Binding a PemK/MazF family toxin with a nanobody

The target is a type II toxin-antitoxin system PemK/MazF family toxin from Coriobacteriia.

Target sequence: MTSSTPRLEQWEVWIAYVRFADNPNKGKARPVLVYNEDGDAYLCFKITSKIGDTPFKSIVLDDWKSLGLAKRSRLQLEPQYKIAKSEFGTRIGKASSELASRIEAEFRKLNGSTPS

Starting nanobody, numbered sequentially along the chain: EVQLVESGGGLVEAGGSLRLSCVASGLTFSKVHMAWFRQVPGQEREFVSHIDSDGGETYYADSVKGRFTISRDNAKNAMYLQMNELKPDDTAVYYCAAIRFRGITYREGRVEYFWGQGTQVTVSS

The predicted pose of the binder on its target:
Amino acid sequence: MTSSTPRLEQWEVWIAYVRFADNPNKGKARPVLVYNEDGDAYLCFKITSKIGDTPFKSIVLDDWKSLGLAKRSRLQLEPQYKIAKSEFGTRIGKASSELASRIEAEFRKLNGSTPS
Amino acid sequence: EVQLVESGGGLVEAGGSLRLSCVASGLTFSKVHMAWFRQVPGQEREFVSHIDSDGGETYYADSVKGRFTISRDNAKNAMYLQMNELKPDDTAVYYCAAIRFRGITYREGRVEYFWGQGTQVTVSS
């Protein structure tokens, strides 16, 4: 067995271990979008294919095929997930510059760039 | 001891098909994710495809989407890659990988990779 720290860049889509908020000793490997490095970890957005009510702001990923995803999905803008560098598995895609710009704009609205 | 053994590589004309197999031993196959990577000399390994431990989700690099199909048979401890419409750019050594996500309180090797020896695929024009 060998292990290596994956090389990550902003806007990459990875299958990574996402810990459950209500039981952080457990989690599930699922797609995430890498946003920012934070020390020994990355802040990431969770990607989900579940359709339904959510209190969280999200973006529909219309170009899901180019992202390596299996089906039409949504990017959850909140909460962000802090995922250790050692918990990233497979890079399956990367967001286009157009999608990255859209995500950045929507995320800034959530973080107080917008008047409240 | 974890062993992953690839087979099915070879020489094929452009437009042709190959099916790669990977047989695993020494791990609980139904609990690992499986993937195919490929490597051309002088380049880094490139992601090709990934399949979840129960086969519920599959993921593909954009360059192979629609032409390659990943599958697994957990009863046989095997994973497959059906490669259709092969192009010279698909020429590479193809590696089987098992990916174990360890969601425990320990931080030791949370994601573990186990690699096969690789099988050569050569696509001639």
């Amino acid at each position: 067995m060998t292990s290596s720290t994956p090389r990550l860049e902003q806007w990459e889509v990875w299958i990574a271990y996402v810990r459950f908020a209500d039981n952080p000793n457990k989690g599930k490997a699922r797609p995430v979008l890498v946003y920012n490095e934070d020390g020994d970890a990355y802040l990431c957005f969770k990607i989900t294919s579940k359709i339904g009510d959510t209190p969280f702001k999200s973006i529909v990923l219309d170009d899901w095929k180019s992202l390596g995803l299996a089906k039409r999905s949504r990017l959850q803008l909140e909460p962000q997930y802090k995922i250790a560098k050692s918990e990233f598995g497979t890079r399956i895609g990367k967001a286009s510059s157009e999608l990255a710009s859209r995500i950045e704009a929507e995320f800034r609205k959530l973080n107080g760039s917008t008047p409240s | 001891e974890v062993q992953l053994v690839e087979s099915g590589g070879g020489l094929v004309e452009a437009g042709g098909s190959l099916r790669l197999s990977c047989v695993a031993s020494g791990l609980t196959f139904s609990k690992v994710h499986m993937a195919w990577f490929r490597q051309v000399p002088g380049q880094e390994r490139e992601f090709v495809s990934h399949i979840d431990s129960d086969g519920g989700e599959t993921y593909y690099a954009d360059s192979v989407k629609g032409r390659f199909t990943i599958s697994r048979d957990n009863a046989k401890n095997a994973m497959y890659l059906q490669m259709n419409e092969l192009k010279p750019d698909d020429t590479a050594v193809y590696y089987c990988a098992a990916i174990r996500f360890r969601g425990i309180t320990y931080r030791e090797g949370r994601v573990e990779y186990f690699w096969g020896q690789g099988t050569q695929v050569t696509v001639s024009s």

All structures here are modelled, so every effect on binding is a prediction, not a measurement.

1. In the binder's CDR3 loop, Ile104 makes a backbone hydrogen bond to target Arg19, while Val111 pairs backbones with target Ser86 and rests against Glu87, Phe88 and Gly89. Do threonine in place of Ile104 and isoleucine in place of Val111 push predicted affinity up or down? Sharply down. The mutant has no reliable docked position, and either swap could be responsible. The starting design remains the reference, our best so far.

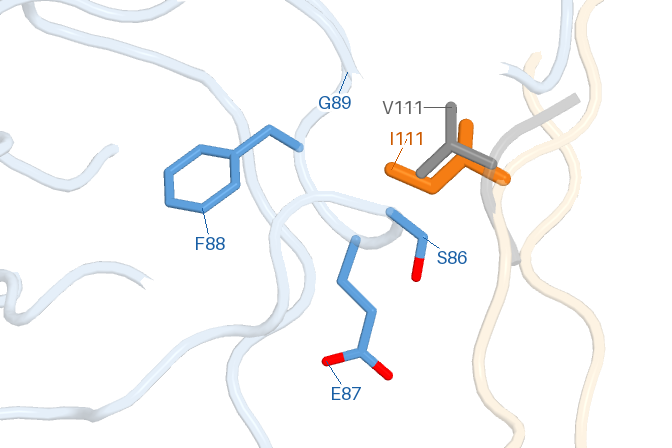
Isoleucine in place of Val111 beside target Ser86 to Gly89, with the old side chain gray, the new one orange and target residues blue. Each close-up shows one of several predicted models, with close polar atoms joined by dashes; the discussion ignores those that don't recur across predictions.

2. Binder Tyr106 and Arg107, also in CDR3, make no lasting target contact. How do proline in place of Tyr106 and threonine in place of Arg107 look for binding? Promising: predicted binding improves. Pro106 lies against target Pro24 and bonds through its backbone to Arg19, which Thr107 only grazes. Binder Glu108 and Gly109 gain backbone hydrogen bonds to target Arg19 and Glu87, respectively. Proline may stiffen the loop helpfully, though the credit cannot be divided. Both swaps enter the reference.

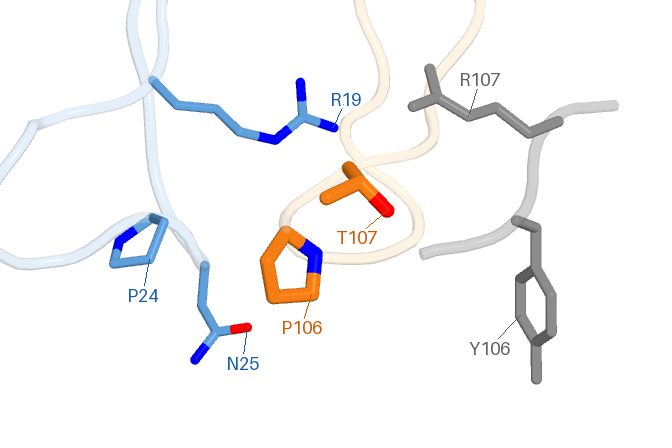
Proline in place of Tyr106 and threonine in place of Arg107, near target Arg19, Pro24 and Asn25.

3. Binder Tyr113, late in CDR3, leans on target Gly89 and hydrogen-bonds to its backbone. Is arginine in place of Tyr113 an improvement over the reference? Yes, a predicted improvement. Arg113 bonds to the backbones of both target Phe88 and Gly89, probably because its long side chain offers several donors to carbonyl oxygens. Although binder Glu57 loses its salt bridge to target Lys71, this mutant becomes the reference.

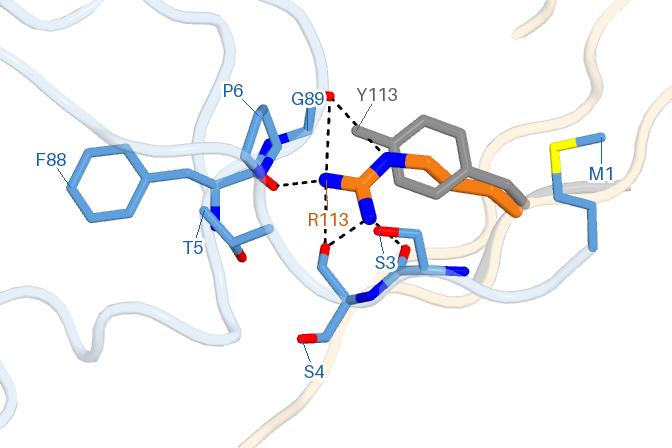
Arginine in place of Tyr113, with target Pro6, Phe88 and Gly89.

4. In CDR3, Ile99 just brushes target Gly89 and Thr90, and Arg110 brushes Ser86 and Glu87. Do proline in place of Ile99 and asparagine in place of Arg110 weaken or strengthen the modelled grip? They weaken it greatly, leaving no dependable pose. Such light contacts explain little, though proline might distort the loop's base.

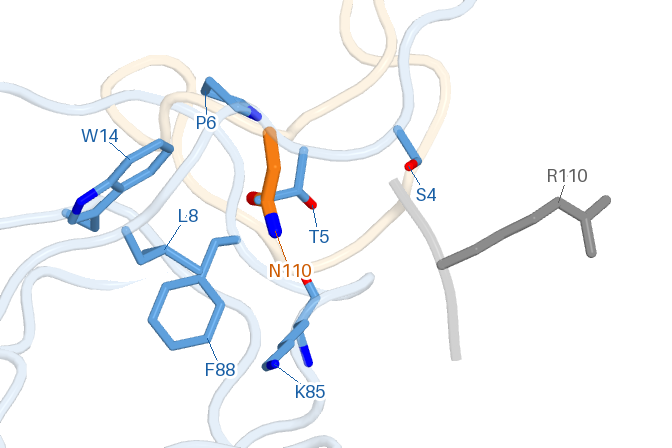
Asparagine in place of Arg110, overlaid on the earlier pose near target Trp14, Lys85 and Phe88.

5. Binder Glu108 bonds through its backbone to target Arg19. What's the verdict on aspartate in place of Glu108? Favourable: predicted binding improves. Asp108 itself has no steady contact, and binder Pro106 and Gly109 lose their bonds to target Arg19 and Glu87. However, binder Ile104 now bonds to target Arg19 and touches Asn25, while Ile99 settles against target Gly89. The shorter side chain seems to act indirectly, by reshaping the loop. This swap joins the reference.

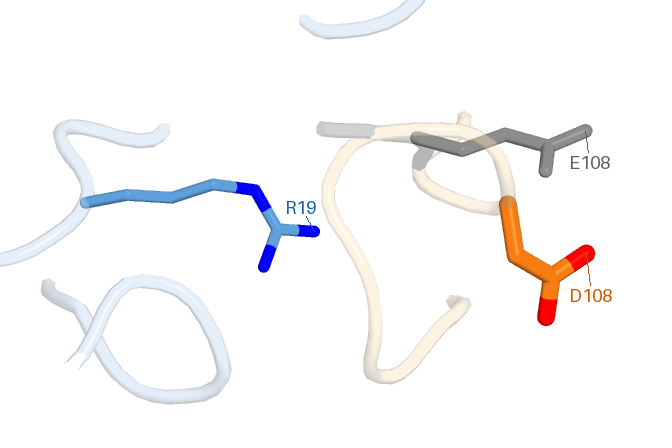
Aspartate in place of Glu108, with target Arg19.

6. Binder Val111 still lies along target Ser86 to Gly89. Does leucine in place of Val111 enhance predicted affinity? No, it is greatly diminished, and no credible complex emerges. Leucine is also hydrophobic, but it is longer and branches farther from the backbone, which may spoil a close fit.

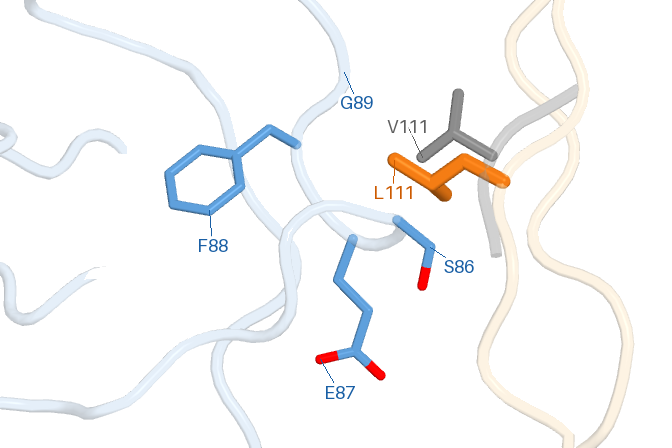
Leucine in place of Val111, beside target Ser86 to Gly89.

7. Binder Thr105, in mid-CDR3, makes a backbone hydrogen bond to target Arg19. Would you expect glycine in place of Thr105 to move affinity up or down? Down, the prediction says. Gly105 keeps the bond, but binder Ile104 lets go of target Arg19 and Asn25, and Pro106 no longer rests on Arg19. Glycine's flexibility probably loosens this stretch.

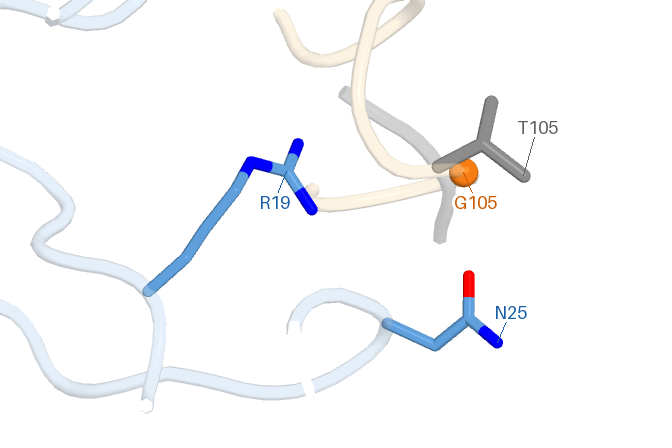
Glycine in place of Thr105, near target Arg19 and Asn25.

8. The ring of Phe101 in CDR3 covers target Ala16, Tyr17, Ala29 and Gly89, all on strands. How does leucine in place of Phe101 look? Very poor: modelled binding deteriorates badly. Leu101 reaches only Tyr17, and binder Thr105 loses its bond to target Arg19. A broad, flat ring apparently spans these small residues better than leucine can.

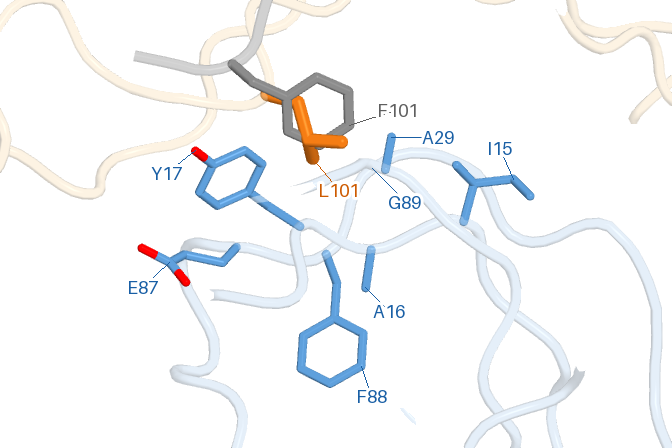
Leucine in place of Phe101, with target Ala16, Tyr17, Ala29 and Gly89.

9. Binder Val111 pairs with the backbone of target Ser86 and touches Glu87 to Gly89. Does tyrosine in place of Val111 improve on the reference? No, it is predicted to be a long step backward. Tyr111 keeps those contacts and adds target Ala16 and Tyr17, but binder Phe101 comes away from target Ala16, Ala29 and Gly89. The two rings seem to compete for one patch.

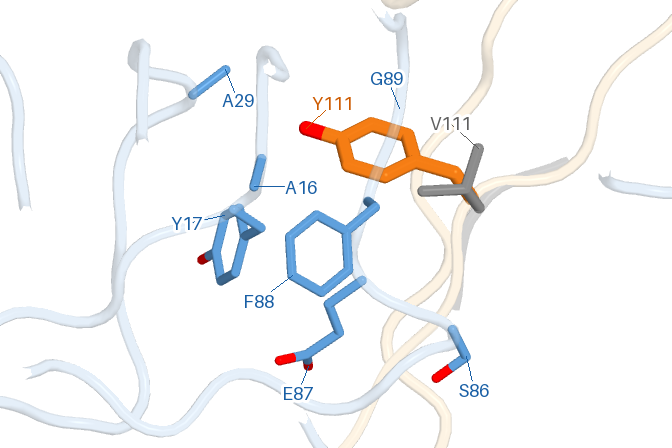
Tyrosine in place of Val111, with target Ala16, Tyr17 and Ser86 to Gly89.

10. Binder Ile99 sits against target Gly89, while Arg113 now touches target Pro6 as well as bonding to Phe88 and Gly89. Do tyrosine in place of Ile99 and leucine in place of Arg113 loosen or tighten the predicted grip? They loosen it severely, and no pose can be trusted. Leucine's side chain cannot hydrogen-bond and tyrosine may crowd the loop's base, but their effects are not separable.

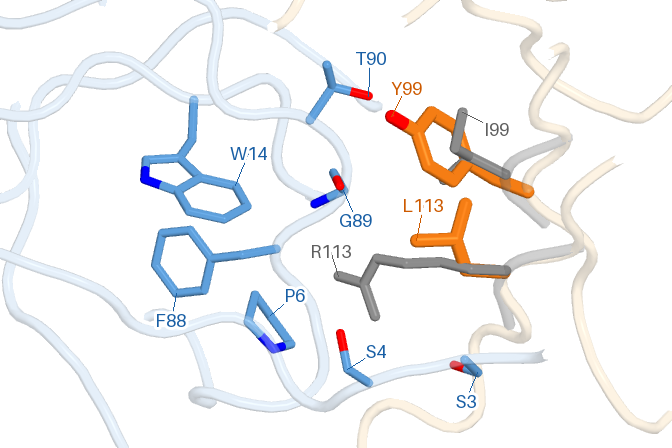
Tyrosine in place of Ile99 and leucine in place of Arg113, overlaid on the earlier pose near target Pro6, Phe88, Gly89 and Thr90.

11. Thr58, in the binder's CDR2, grazes target Ala70. What's the verdict on serine in place of Thr58? Neutral: predicted binding is about the same. Ser58 grazes Ala70 too, so the missing methyl group seems unimportant. Binder Glu57 regains its salt bridge to target Lys71 without evident benefit, and the reference keeps threonine.

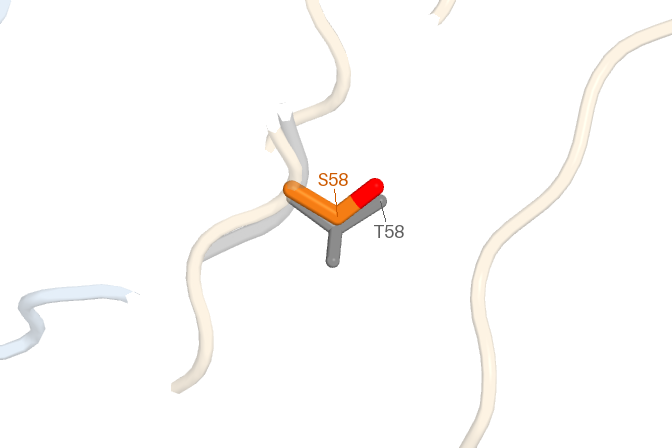
Serine in place of Thr58, with no target residue close enough to be drawn.

12. Binder Thr105 holds target Arg19 through its backbone. Does methionine in place of Thr105 give enhanced affinity? No, predicted affinity is diminished. Met105 finds no stable contact, and binder Ile104 and Pro106 lose the same contacts as with glycine. Since both a smaller and a longer residue fall short, threonine's compact, branched shape may be what holds the loop.

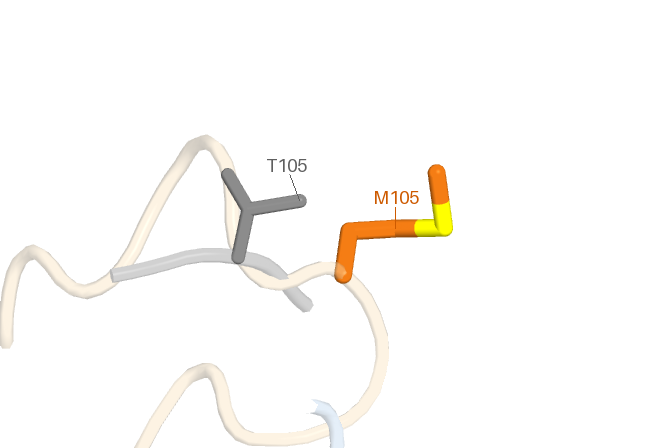
Methionine in place of Thr105, with no target residue near enough to show.

13. Binder Ile99 meets target Gly89, and Pro106 nestles against target Arg19 and Pro24. Which way do glutamine in place of Ile99 and aspartate in place of Pro106 push predicted affinity? Far down, with no convincing docked arrangement. Both trade nonpolar side chains for polar ones, and removing proline may also slacken the loop, so either could be the cause.

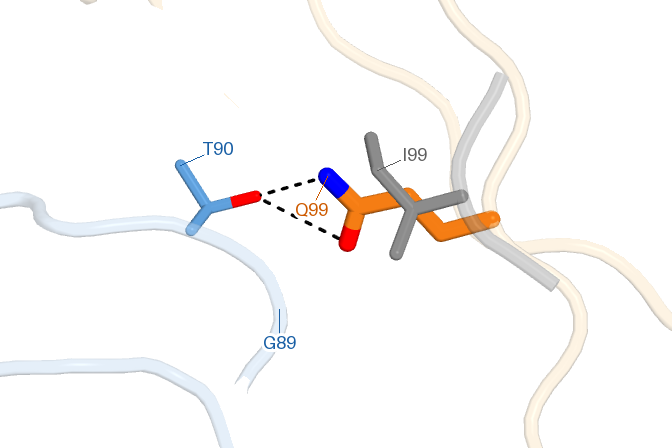
Glutamine in place of Ile99, beside target Gly89 and Thr90.

14. Binder Phe101 spans the target's strand patch, while Arg110 only skims target Ser86 and Glu87. How do asparagine in place of Phe101 and lysine in place of Arg110 look? Very poor: predicted binding collapses, leaving no reliable pose. The leucine result makes the lost ring the likelier cause, although lysine is never tested alone.

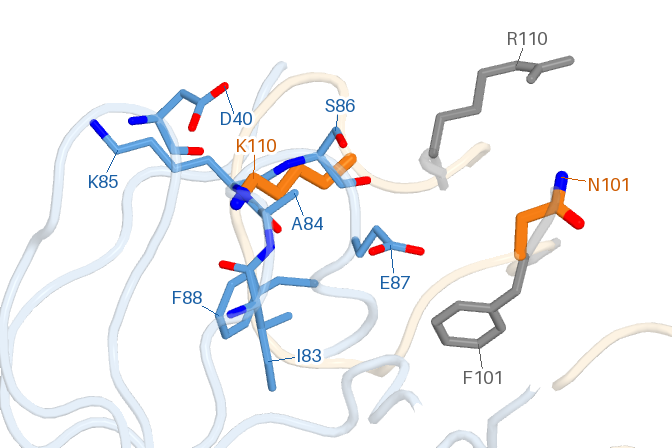
Asparagine in place of Phe101 and lysine in place of Arg110, overlaid on the earlier pose near target Lys85 to Phe88.

15. Binder Asp108 has no persistent contact, while Arg113 engages target Pro6, Phe88 and Gly89. Do serine in place of Asp108 and tyrosine in place of Arg113 beat the reference? No, predicted binding falls far behind. Ser108 gains a backbone bond to target Arg19, and Tyr113 bonds to Phe88 and Gly89 but misses Pro6. Binder Ile99, Ile104 and Pro106 all lose packing, suggesting a shifted loop. Both swaps overwrite earlier gains, so both may contribute.

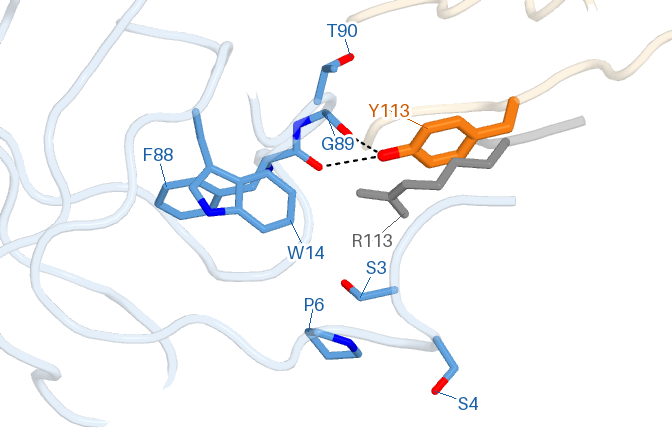
Tyrosine in place of Arg113, with target Pro6, Phe88 and Gly89.

16. Binder Val111 joins its backbone to target Ser86 while lying against Glu87 to Gly89. Does proline in place of Val111 weaken or strengthen the computed grip? It weakens it greatly. Pro111 touches only Glu87, and the Ser86 bond disappears, plausibly because proline has no backbone NH. Binder Ile104 and Thr105 also release target Arg19.

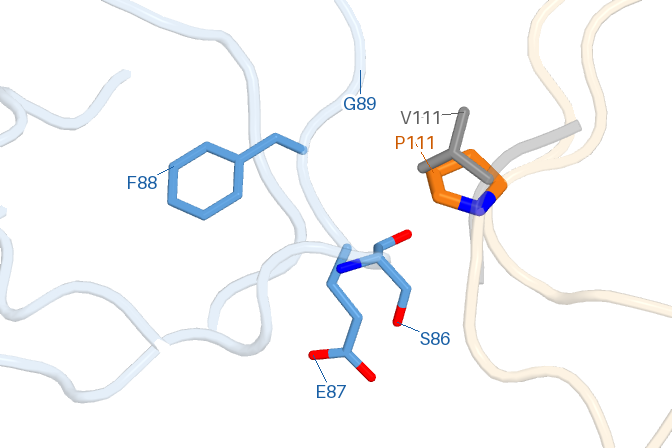
Proline in place of Val111, beside target Ser86 to Gly89.

17. Tyr59 in CDR2 rests on a hydrophobic patch of target Ile15, Pro31, Leu69 and Ile92. What's the verdict on tryptophan in place of Tyr59? Neutral, with predicted binding essentially unchanged. Trp59 touches the same residues, so the patch appears to accept either ring. The reference keeps tyrosine.

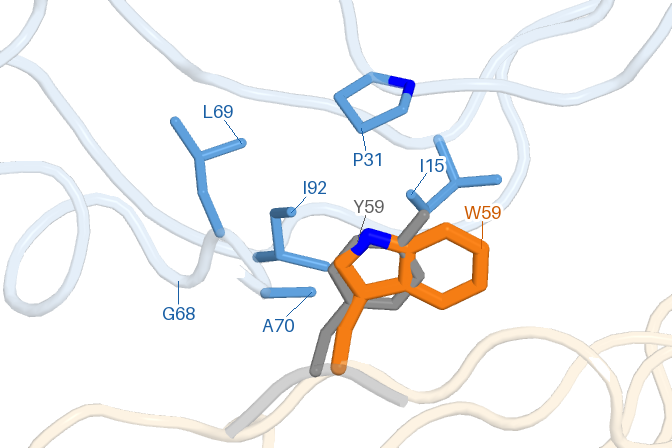
Tryptophan in place of Tyr59, with target Ile15, Pro31, Leu69 and Ile92.

The best design overall is mutant 5, which carries Pro106, Thr107, Asp108 and Arg113. It has a confidently modelled interface and is predicted to bind far better than the start.

Final sequence: EVQLVESGGGLVEAGGSLRLSCVASGLTFSKVHMAWFRQVPGQEREFVSHIDSDGGETYYADSVKGRFTISRDNAKNAMYLQMNELKPDDTAVYYCAAIRFRGITPTDGRVERFWGQGTQVTVSS

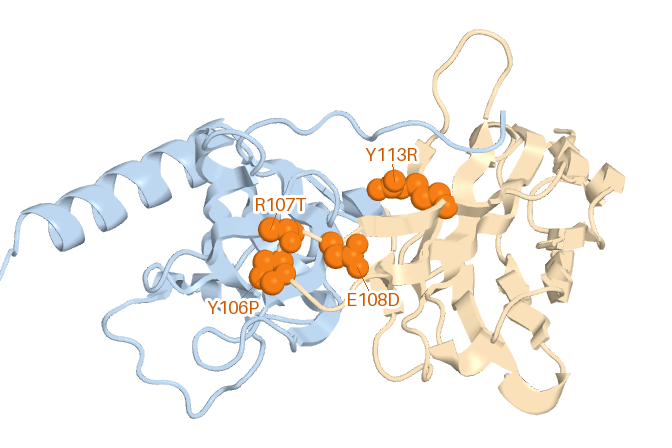
The whole final complex, with the target pale blue, the binder pale orange and the side chains that differ from the start as orange spheres.

What does this target want from a binder? The predictions favor Phe101's flat ring over target Ala16, Tyr17, Ala29 and Gly89, with compact Val111 alongside, pairing backbones with target Ser86. They favor arginine at binder position 113, bonding to the backbone of target Phe88 and Gly89. Around target Arg19, loop shape seems to matter most: keep Ile104, Thr105, the Pro106 and Thr107 pair, and Asp108. Either tyrosine or tryptophan suits binder position 59. Binder Phe47 and His50 lie against target Thr90, but are untested.

The predictions argue against a smaller residue at binder position 101, larger residues or proline at 111, and glycine or methionine at 105. Ile99 is safest left alone, though it is only ever swapped alongside another residue. An added contact is little help if it displaces its neighbours.